Biochemist: A loop arginine stands out in this largely helical, hydrophobic site on the CRAL-TRIO domain-containing protein from Coccolithovirus.

The target sequence is: MVTGTTNDMLEYNRFMDTAPNKKLGQQRYEKYLSWRNKHFPLSTTHPYFGNGMPEFIVFSSIIDTPGVRNAFFFSARMDRYEFTPEQYTLAIANCIQTNMSRDSTDSVNIYVDIRQKVGWPNVKVLQMLHILKHIAATITHFYPGRLNKLYVFSTPSFAQAIWSLIRPVLDPIVASKVKLISGYSNEAQPLPGALKKVMSDALIKEMVDIRNALM

The starting minibinder, 94 residues long, is: GRRELAREARRQNEAAEREWERLRGLPSPNNEEAAALLALMRELAEEMERYAGRNSAEARDRFATSLFVFRLAHRKILELFPEIQRDARRAARS

Backbone model:
């Protein structure tokens, strides 16, 4: 038995199955292994969730669809002045690796709540674009096949305008995974009713409870 | 250099704002998007100015990201302005 073969084959196949051709798939896999070996495990001095970085991605234990995990992303907790793009991308990568085994075929739905909260940094999406660019690149290049859907709520017209500009320059497969749910992003706004079309009531309740508990 | 690009972005934003002042009163479903894109262009131009003279890798990355999105927004606003005019002409004929 080849050591790590099952884990390596499942991970390798994610790169090969998502690339336009075998050569590019192989190149992406080798780049990923090099990047992973360089950065992980993270040293105890690196900020990540539970080690100096405020938690803004939380994986749910609720499974609504077999093989699809759920995670909540509270973007208003991010602060472009506190951590670098590299620090954020490594923290997110560490979170994925902690919650999604290399030998798992699971994907994840990510529910991005952009609403502000009193006491959080509340940095505008525009001021986060450079960090969001690095996050998107990391997910695309190093975790192919892991993202199932990304729902962003509540998106005011400003956020929708940004998306309309970016969408045409993205890979169509990647762009198809992003769904915006309209609304206002200030704290006082209720969750949009359209969320019930994509989240179970139990999942919505969990997200609200977690958001309320995060300081 | 980056300072020259930031100054050009400011000039392009100011020119687009002047054209919008002419068009904003016309009946068009595109008015809200145009206003949002102009606000976006203004903020991106400010971000470009903030980082134009700073030499860190992070400053260069912030500048390049803002420039990229600025150019997309500028191209889109230049498409919308003729559409707003066409919408107004269509409304006037009915």
């Amino acid at each position: 038995m080849v050591t790590g073969t099952t884990n390596d084959m499942l991970e390798y196949n994610r790169f090969m199955d998502t690339a336009p051709n075998k050569k590019l798939g192989q190149q992406r896999y080798e780049k990923y292994l090099s990047w992973r070996n360089k950065h992980f495990p993270l040293s105890t001095t690196h900020p990540y969730f539970g080690n100096g970085m405020p938690e803004f991605i939380v994986f749910s234990s609720i499974i609504d669809t077999p093989g699809v995990r759920n995670a909540f992303f509270f973007s208003a907790r991010m602060d472009r002045y506190e951590f670098t793009p590299e620090q954020y991308t490594l923290a997110i990568a560490n979170c994925i690796q902690t919650n999604m085994s290399r030998d798992s075929t699971d994907s994840v739905n990510i529910y991005v709540d952009i609403r502000q909260k009193v006491g959080w940094p509340n940095v505008k999406v525009l001021q986060m674009l450079h960090i969001l660019k690095h996050i998107a690149a990391t997910i695309t290049h190093f975790y192919p096949g892991r993202l199932n859907k990304l729902y962003v709520f509540s998106t005011p017209s400003f956020a929708q305008a940004i998306w309309s500009l970016i969408r045409p320059v993205l890979d169509p497969i990647v762009a198809s995974k992003v769904k915006l749910i309209s609304g206002y992003s200030n704290e006082a706004q209720p969750l949009p009713g359209a969320l019930k079309k994509v989240m179970s009531d139990a999942l919505i309740k969990e997200m609200v409870d977690i958001r309320n508990a995060l300081m | 250099g980056r300072r020259e690009l930031a100054r050009e972005a400011r000039r392009q934003n100011e020119a687009a704002e002047r054209e919008w002042e002419r068009l904003r009163g016309l009946p068009s479903p595109n008015n809200e998007e145009a206003a949002a894109l102009l606000a976006l262009m203004r903020e991106l131009a400010e971000e470009m100015e903030r980082y134009a003279g700073r030499n860190s890798a992070e400053a260069r990355d912030r500048f390049a990201t803002s420039l990229f999105v600025f150019r997309l927004a500028h191209r889109k606003i230049l498409e919308l302005f003729p559409e707003i005019q066409r919408d107004a002409r269509r409304a006037a004929r009915s």

What is the evidence for how edits to the binder fare?

Structural biologist: All the structures and effects on binding come from a prediction model, with nothing measured at the bench.

Biochemist: The first trial is A73K, in helix 3, where alanine just grazes the target's L165. What happens?

Structural biologist: A large predicted loss, with no reliable placement of the binder. A long, charged lysine probably suits that hydrophobic neighbourhood poorly.

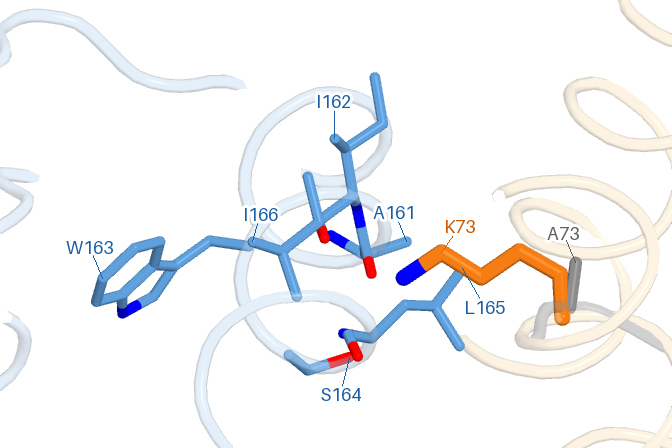
A73K is overlaid on the earlier pose near target I162, L165 and I166, with the old side chain gray, the new one orange and target residues blue. These views use one predicted model apiece and draw its polar contacts as dashes; some don't hold up in repeat predictions, and the text doesn't count them.

Biochemist: Next door, binder L72 rests against target L165. What about L72F?

Structural biologist: The predicted loss is large, and the pose becomes uncertain. Phenylalanine is also hydrophobic, so its bulkier, rigid ring may be the problem.

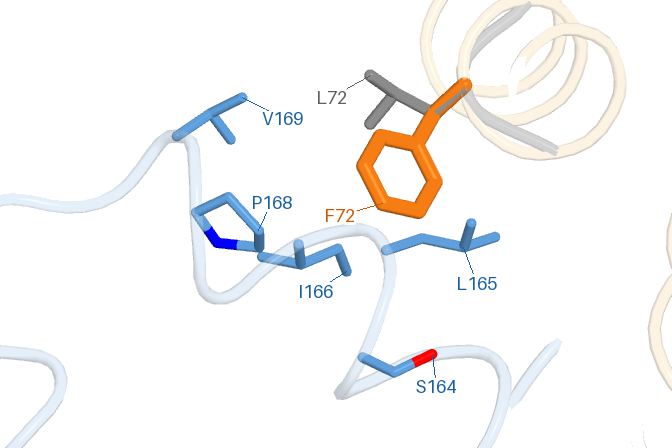
L72F is overlaid on the earlier pose near target L165, P168 and V169.

Biochemist: In helix 2, A36 lightly brushes target F158 and A161. How does A36M fare?

Structural biologist: Predicted binding is essentially unchanged. Methionine settles against target F158, apparently without net benefit, so alanine stays.

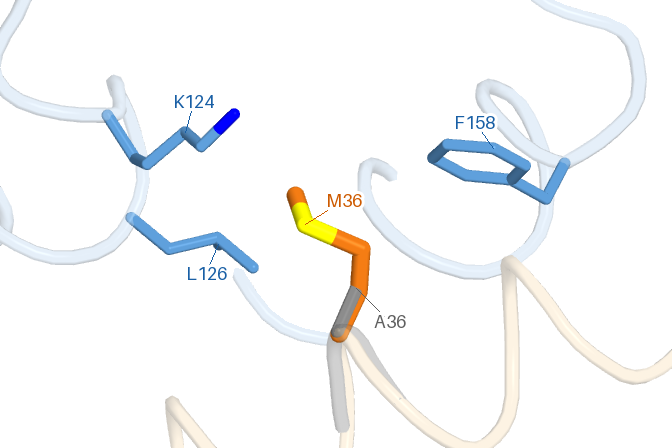
A36M is shown near target K124, L126 and F158, with the old binder overlaid on the new pose.

Biochemist: E43, on the same helix, leans on target L126. What does E43I do?

Structural biologist: It brings a large predicted loss and leaves no dependable pose. Isoleucine removes the charge and branches close to the backbone, and either could matter.

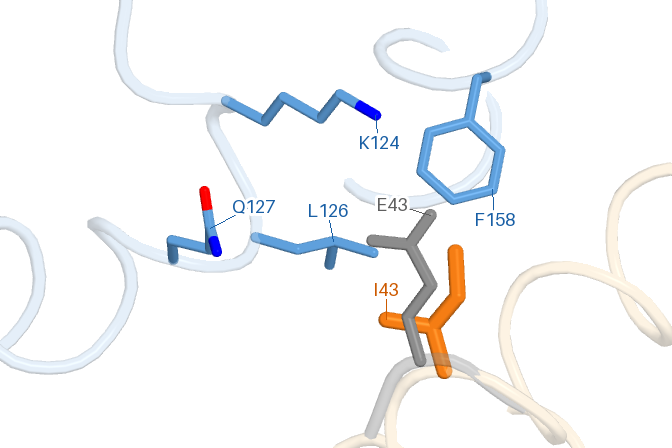
E43I is shown with target K124, L126, Q127 and F158.

Biochemist: D61 in helix 3 forms a salt bridge with target K133, and both touches and hydrogen-bonds to target H134. And D61Y?

Structural biologist: Another large predicted loss. The binder cannot be placed with confidence, plausibly because a bulky, neutral tyrosine cannot replace the charge pair.

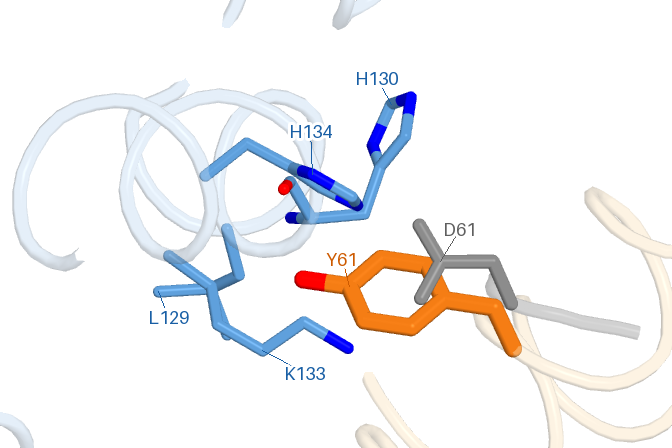
D61Y is overlaid on the earlier pose near target H130, K133 and H134.

Biochemist: W20 in helix 1 has no consistent contact with the target. Does W20Y matter?

Structural biologist: It gives a predicted loss. Tyrosine makes no lasting contact either, so the interface contacts do not explain it.

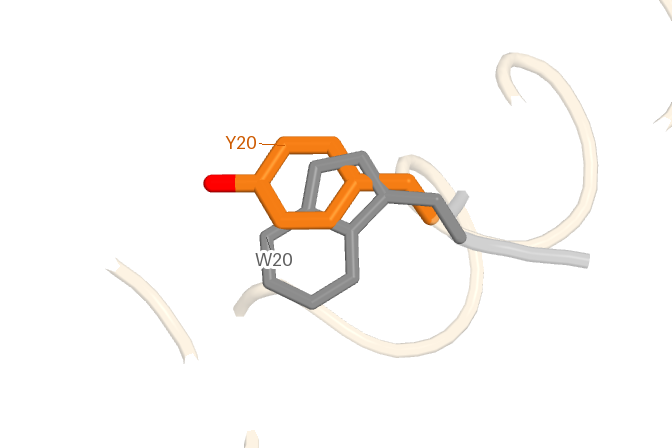
W20Y is shown with no target residue near enough to draw.

Biochemist: Back at binder E43, against target L126, what about E43L?

Structural biologist: A predicted loss, though milder than with isoleucine. Leucine still touches target L126 and suits a helix better than isoleucine does, but both results suggest that glutamate's polarity is useful here.

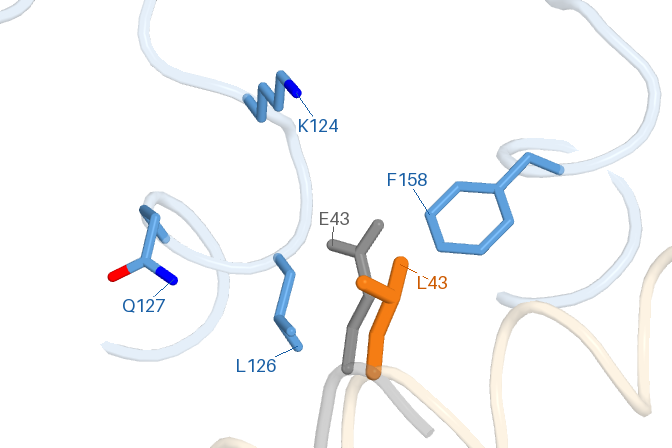
E43L is shown with target K124, L126, Q127 and F158.

Biochemist: Binder L40, a turn earlier in helix 2, also contacts target L126. What is the effect of L40K?

Structural biologist: The edit leads to a large predicted loss, and no trustworthy pose emerges. It likely breaks up a hydrophobic contact between two leucines and puts a charge where burial is costly.

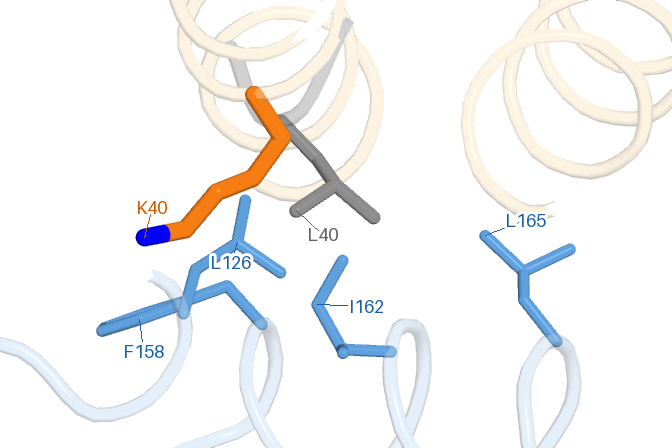
L40K is shown with target L126, F158, I162 and L165.

Biochemist: E58 in helix 3 only skims target R80, P85 and H130. How does E58R compare?

Structural biologist: It comes out as a predicted loss, even though arginine hydrogen-bonds to the backbone of target R80 and lies against Y81. Bringing a positive charge near the target's arginine may cost more than those contacts return. The starting binder remains the best design so far.

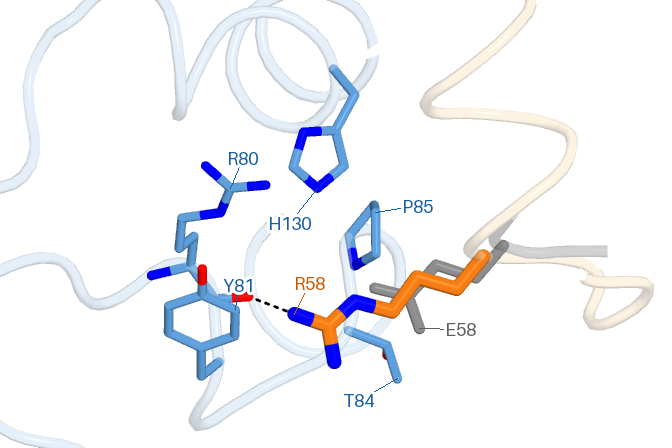
E58R is shown with target R80, Y81, P85 and H130.

Biochemist: L37 in helix 2 sits against target L165. What follows from L37V?

Structural biologist: A large predicted gain, making this the best design so far. Valine still meets target L165, while binder E33, A36 and L40 pick up contacts with target A161, I162 and L165, respectively. The shorter side chain probably lets helix 2 seat more closely.

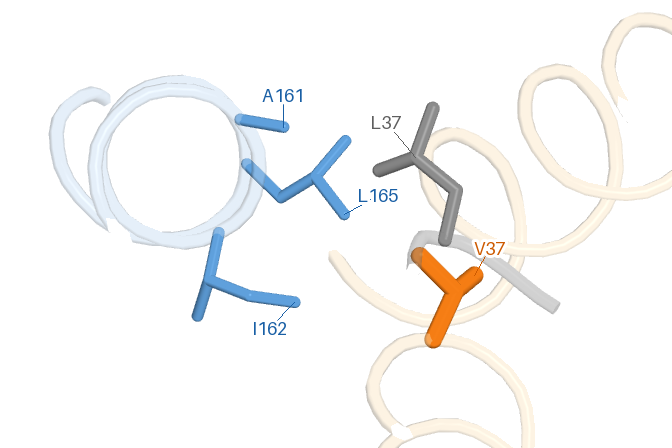
L37V is shown with target A161, I162 and L165.

Biochemist: With V37 carried forward, E33 in helix 2 touches target F158 and A161. What about E33T?

Structural biologist: That is a predicted gain, and T33 joins V37 in the best design so far. Threonine keeps the contact with target F158, although binder E47 loses a hydrogen bond to target H130 and binder T65 no longer rests on that histidine. A small, uncharged residue may be a better neighbour for the phenylalanine ring.

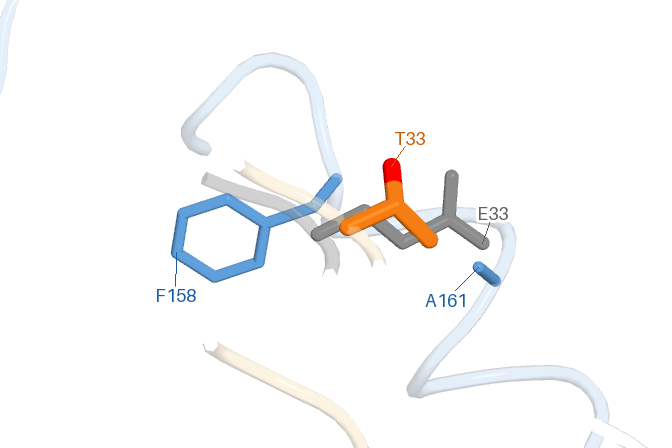
E33T is shown with target F158 and A161.

Biochemist: Binder E43 now lies against target Q127. How does E43F do?

Structural biologist: The predicted loss is large. Phenylalanine contacts target L129 and H130 instead. Binder E32 trades its hydrogen bond with target S157 for contact with F158, and binder T65 loses its hydrogen bond to target K133. As with isoleucine and leucine, a hydrophobic residue seems ill suited here, and the ring may also disturb the wider fit.

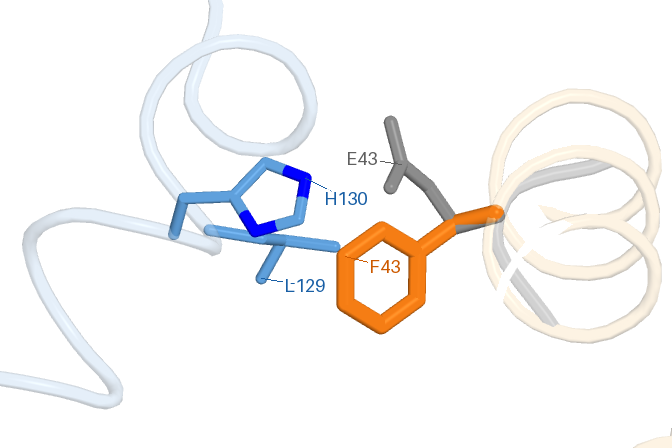
E43F is shown near target L129 and H130, with the old binder overlaid on the new pose.

Biochemist: F68 in helix 3 covers target P168 and V169. What does F68Q change?

Structural biologist: Little, with no clear predicted gain or loss. Glutamine retains the contact with target V169, suggesting that the ring is dispensable. The best design so far keeps F68.

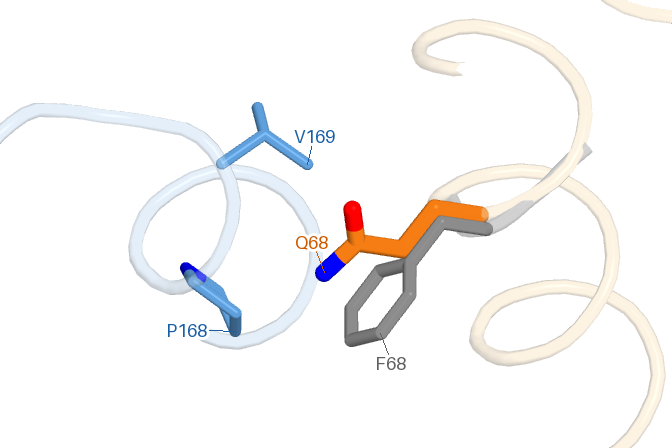
F68Q is shown with target P168 and V169.

Biochemist: E32 in helix 2 hydrogen-bonds to target S157. And E32Q?

Structural biologist: The prediction stays about level. Glutamine also hydrogen-bonds to that serine, so the charge appears unnecessary. The edit is not carried forward.

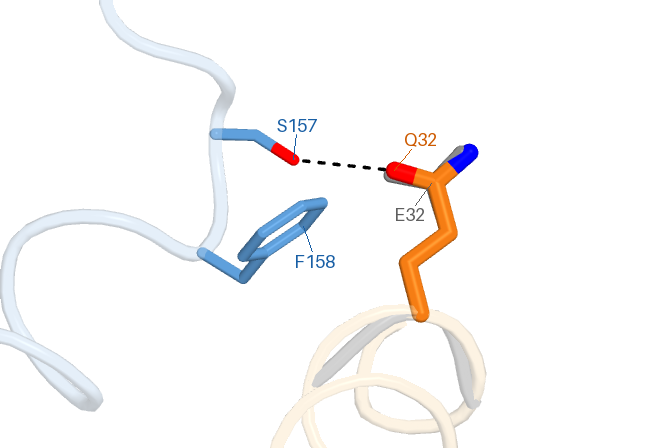
E32Q is shown with target S157 and F158.

Biochemist: A39 in helix 2 makes no regular contact with the target. What comes of A39E?

Structural biologist: No appreciable change in predicted binding, so A39 remains. Glutamate reaches target K124 and forms a salt bridge, but such pairs often barely repay the cost of shedding water, which may be the case here.

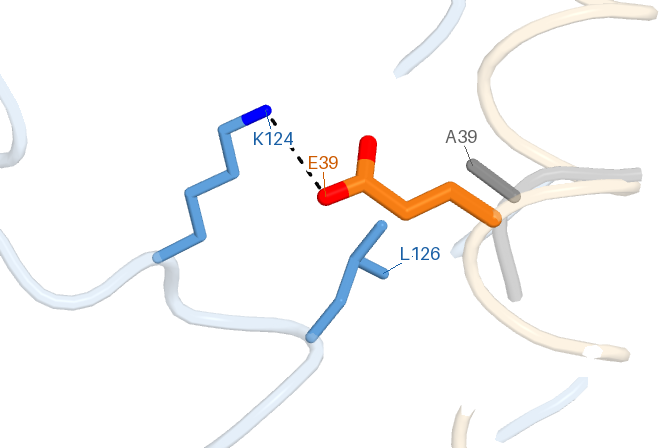
A39E is shown with target K124 and L126.

Biochemist: E47 in helix 2 has a salt bridge with target R80. What happens with E47R?

Structural biologist: A large predicted loss. The new arginine only grazes target L126 and Q127, and the pose shifts. Binder L40, E43 and T65 gain contacts with target I162, L126 and H130, respectively, while binder E32 lets go of target S157, and binder A36 of target F158 and I162. Turning an attraction into a repulsion probably drives the rearrangement.

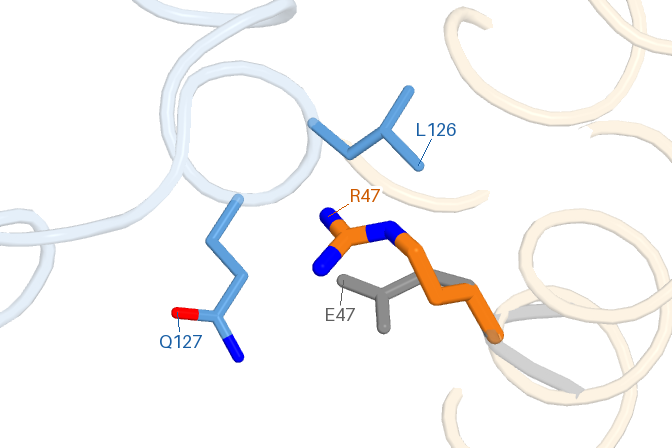
E47R is shown near target L126 and Q127, with the old binder overlaid on the new pose.

Biochemist: Returning to binder E32 and its hydrogen bond with target S157, what about E32W?

Structural biologist: It produces a large predicted loss. Tryptophan finds no stable contact with the target. Since glutamine is tolerated, the likely cause is the missing hydrogen bond, the added bulk, or both.

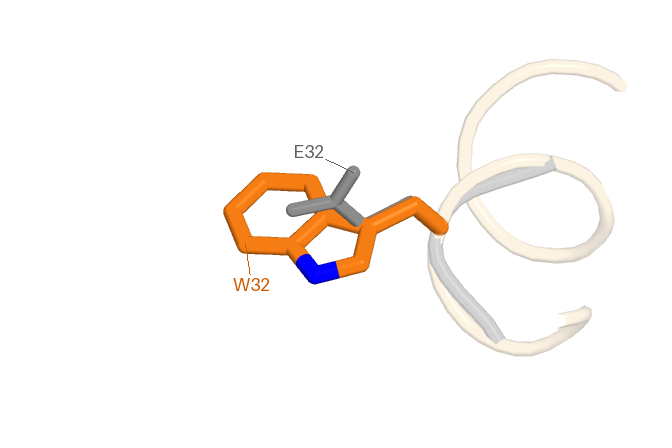
E32W is shown with the old binder overlaid on the new pose and no target residue near enough to draw.

Biochemist: Which design is best overall?

Structural biologist: The one carrying L37V and E33T, with a large predicted gain over the start and a confidently modelled interface.

Its sequence is: GRRELAREARRQNEAAEREWERLRGLPSPNNETAAAVLALMRELAEEMERYAGRNSAEARDRFATSLFVFRLAHRKILELFPEIQRDARRAARS

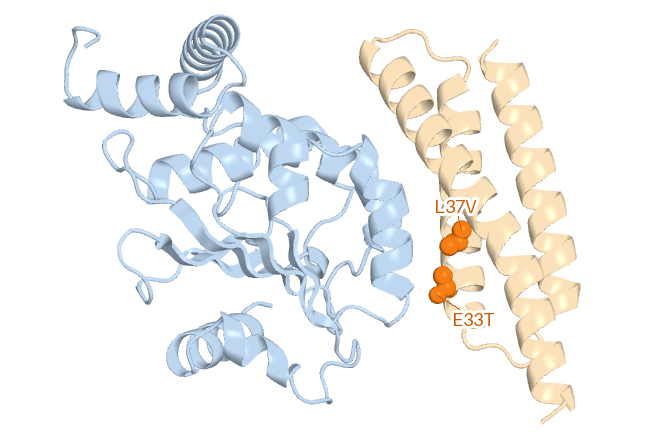
The whole final complex shows the target in pale blue and the binder in pale orange, with the E33T and L37V side chains as orange spheres.

Biochemist: So what does this target want from a binder?

Structural biologist: The predictions favor compact side chains on helix 2, with binder T33, A36 and V37 against the target's hydrophobic F158, I162 and L165. Binder L40 and L72 add aliphatic contacts around target L165, while binder F68 and V69 meet target V169, with glutamine tolerated at 68.

Around that core they favor polar partners: acidic residues at binder 47 and 61 for target R80 and K133, glutamate or glutamine at binder 32 for target S157, and glutamate at binder 43. In the binder, they argue against lysine at 40 or 73, arginine at 47 or 58, hydrophobic residues at 43, the aromatic replacements tried at 32, 61 and 72, and exchanging W20 for tyrosine.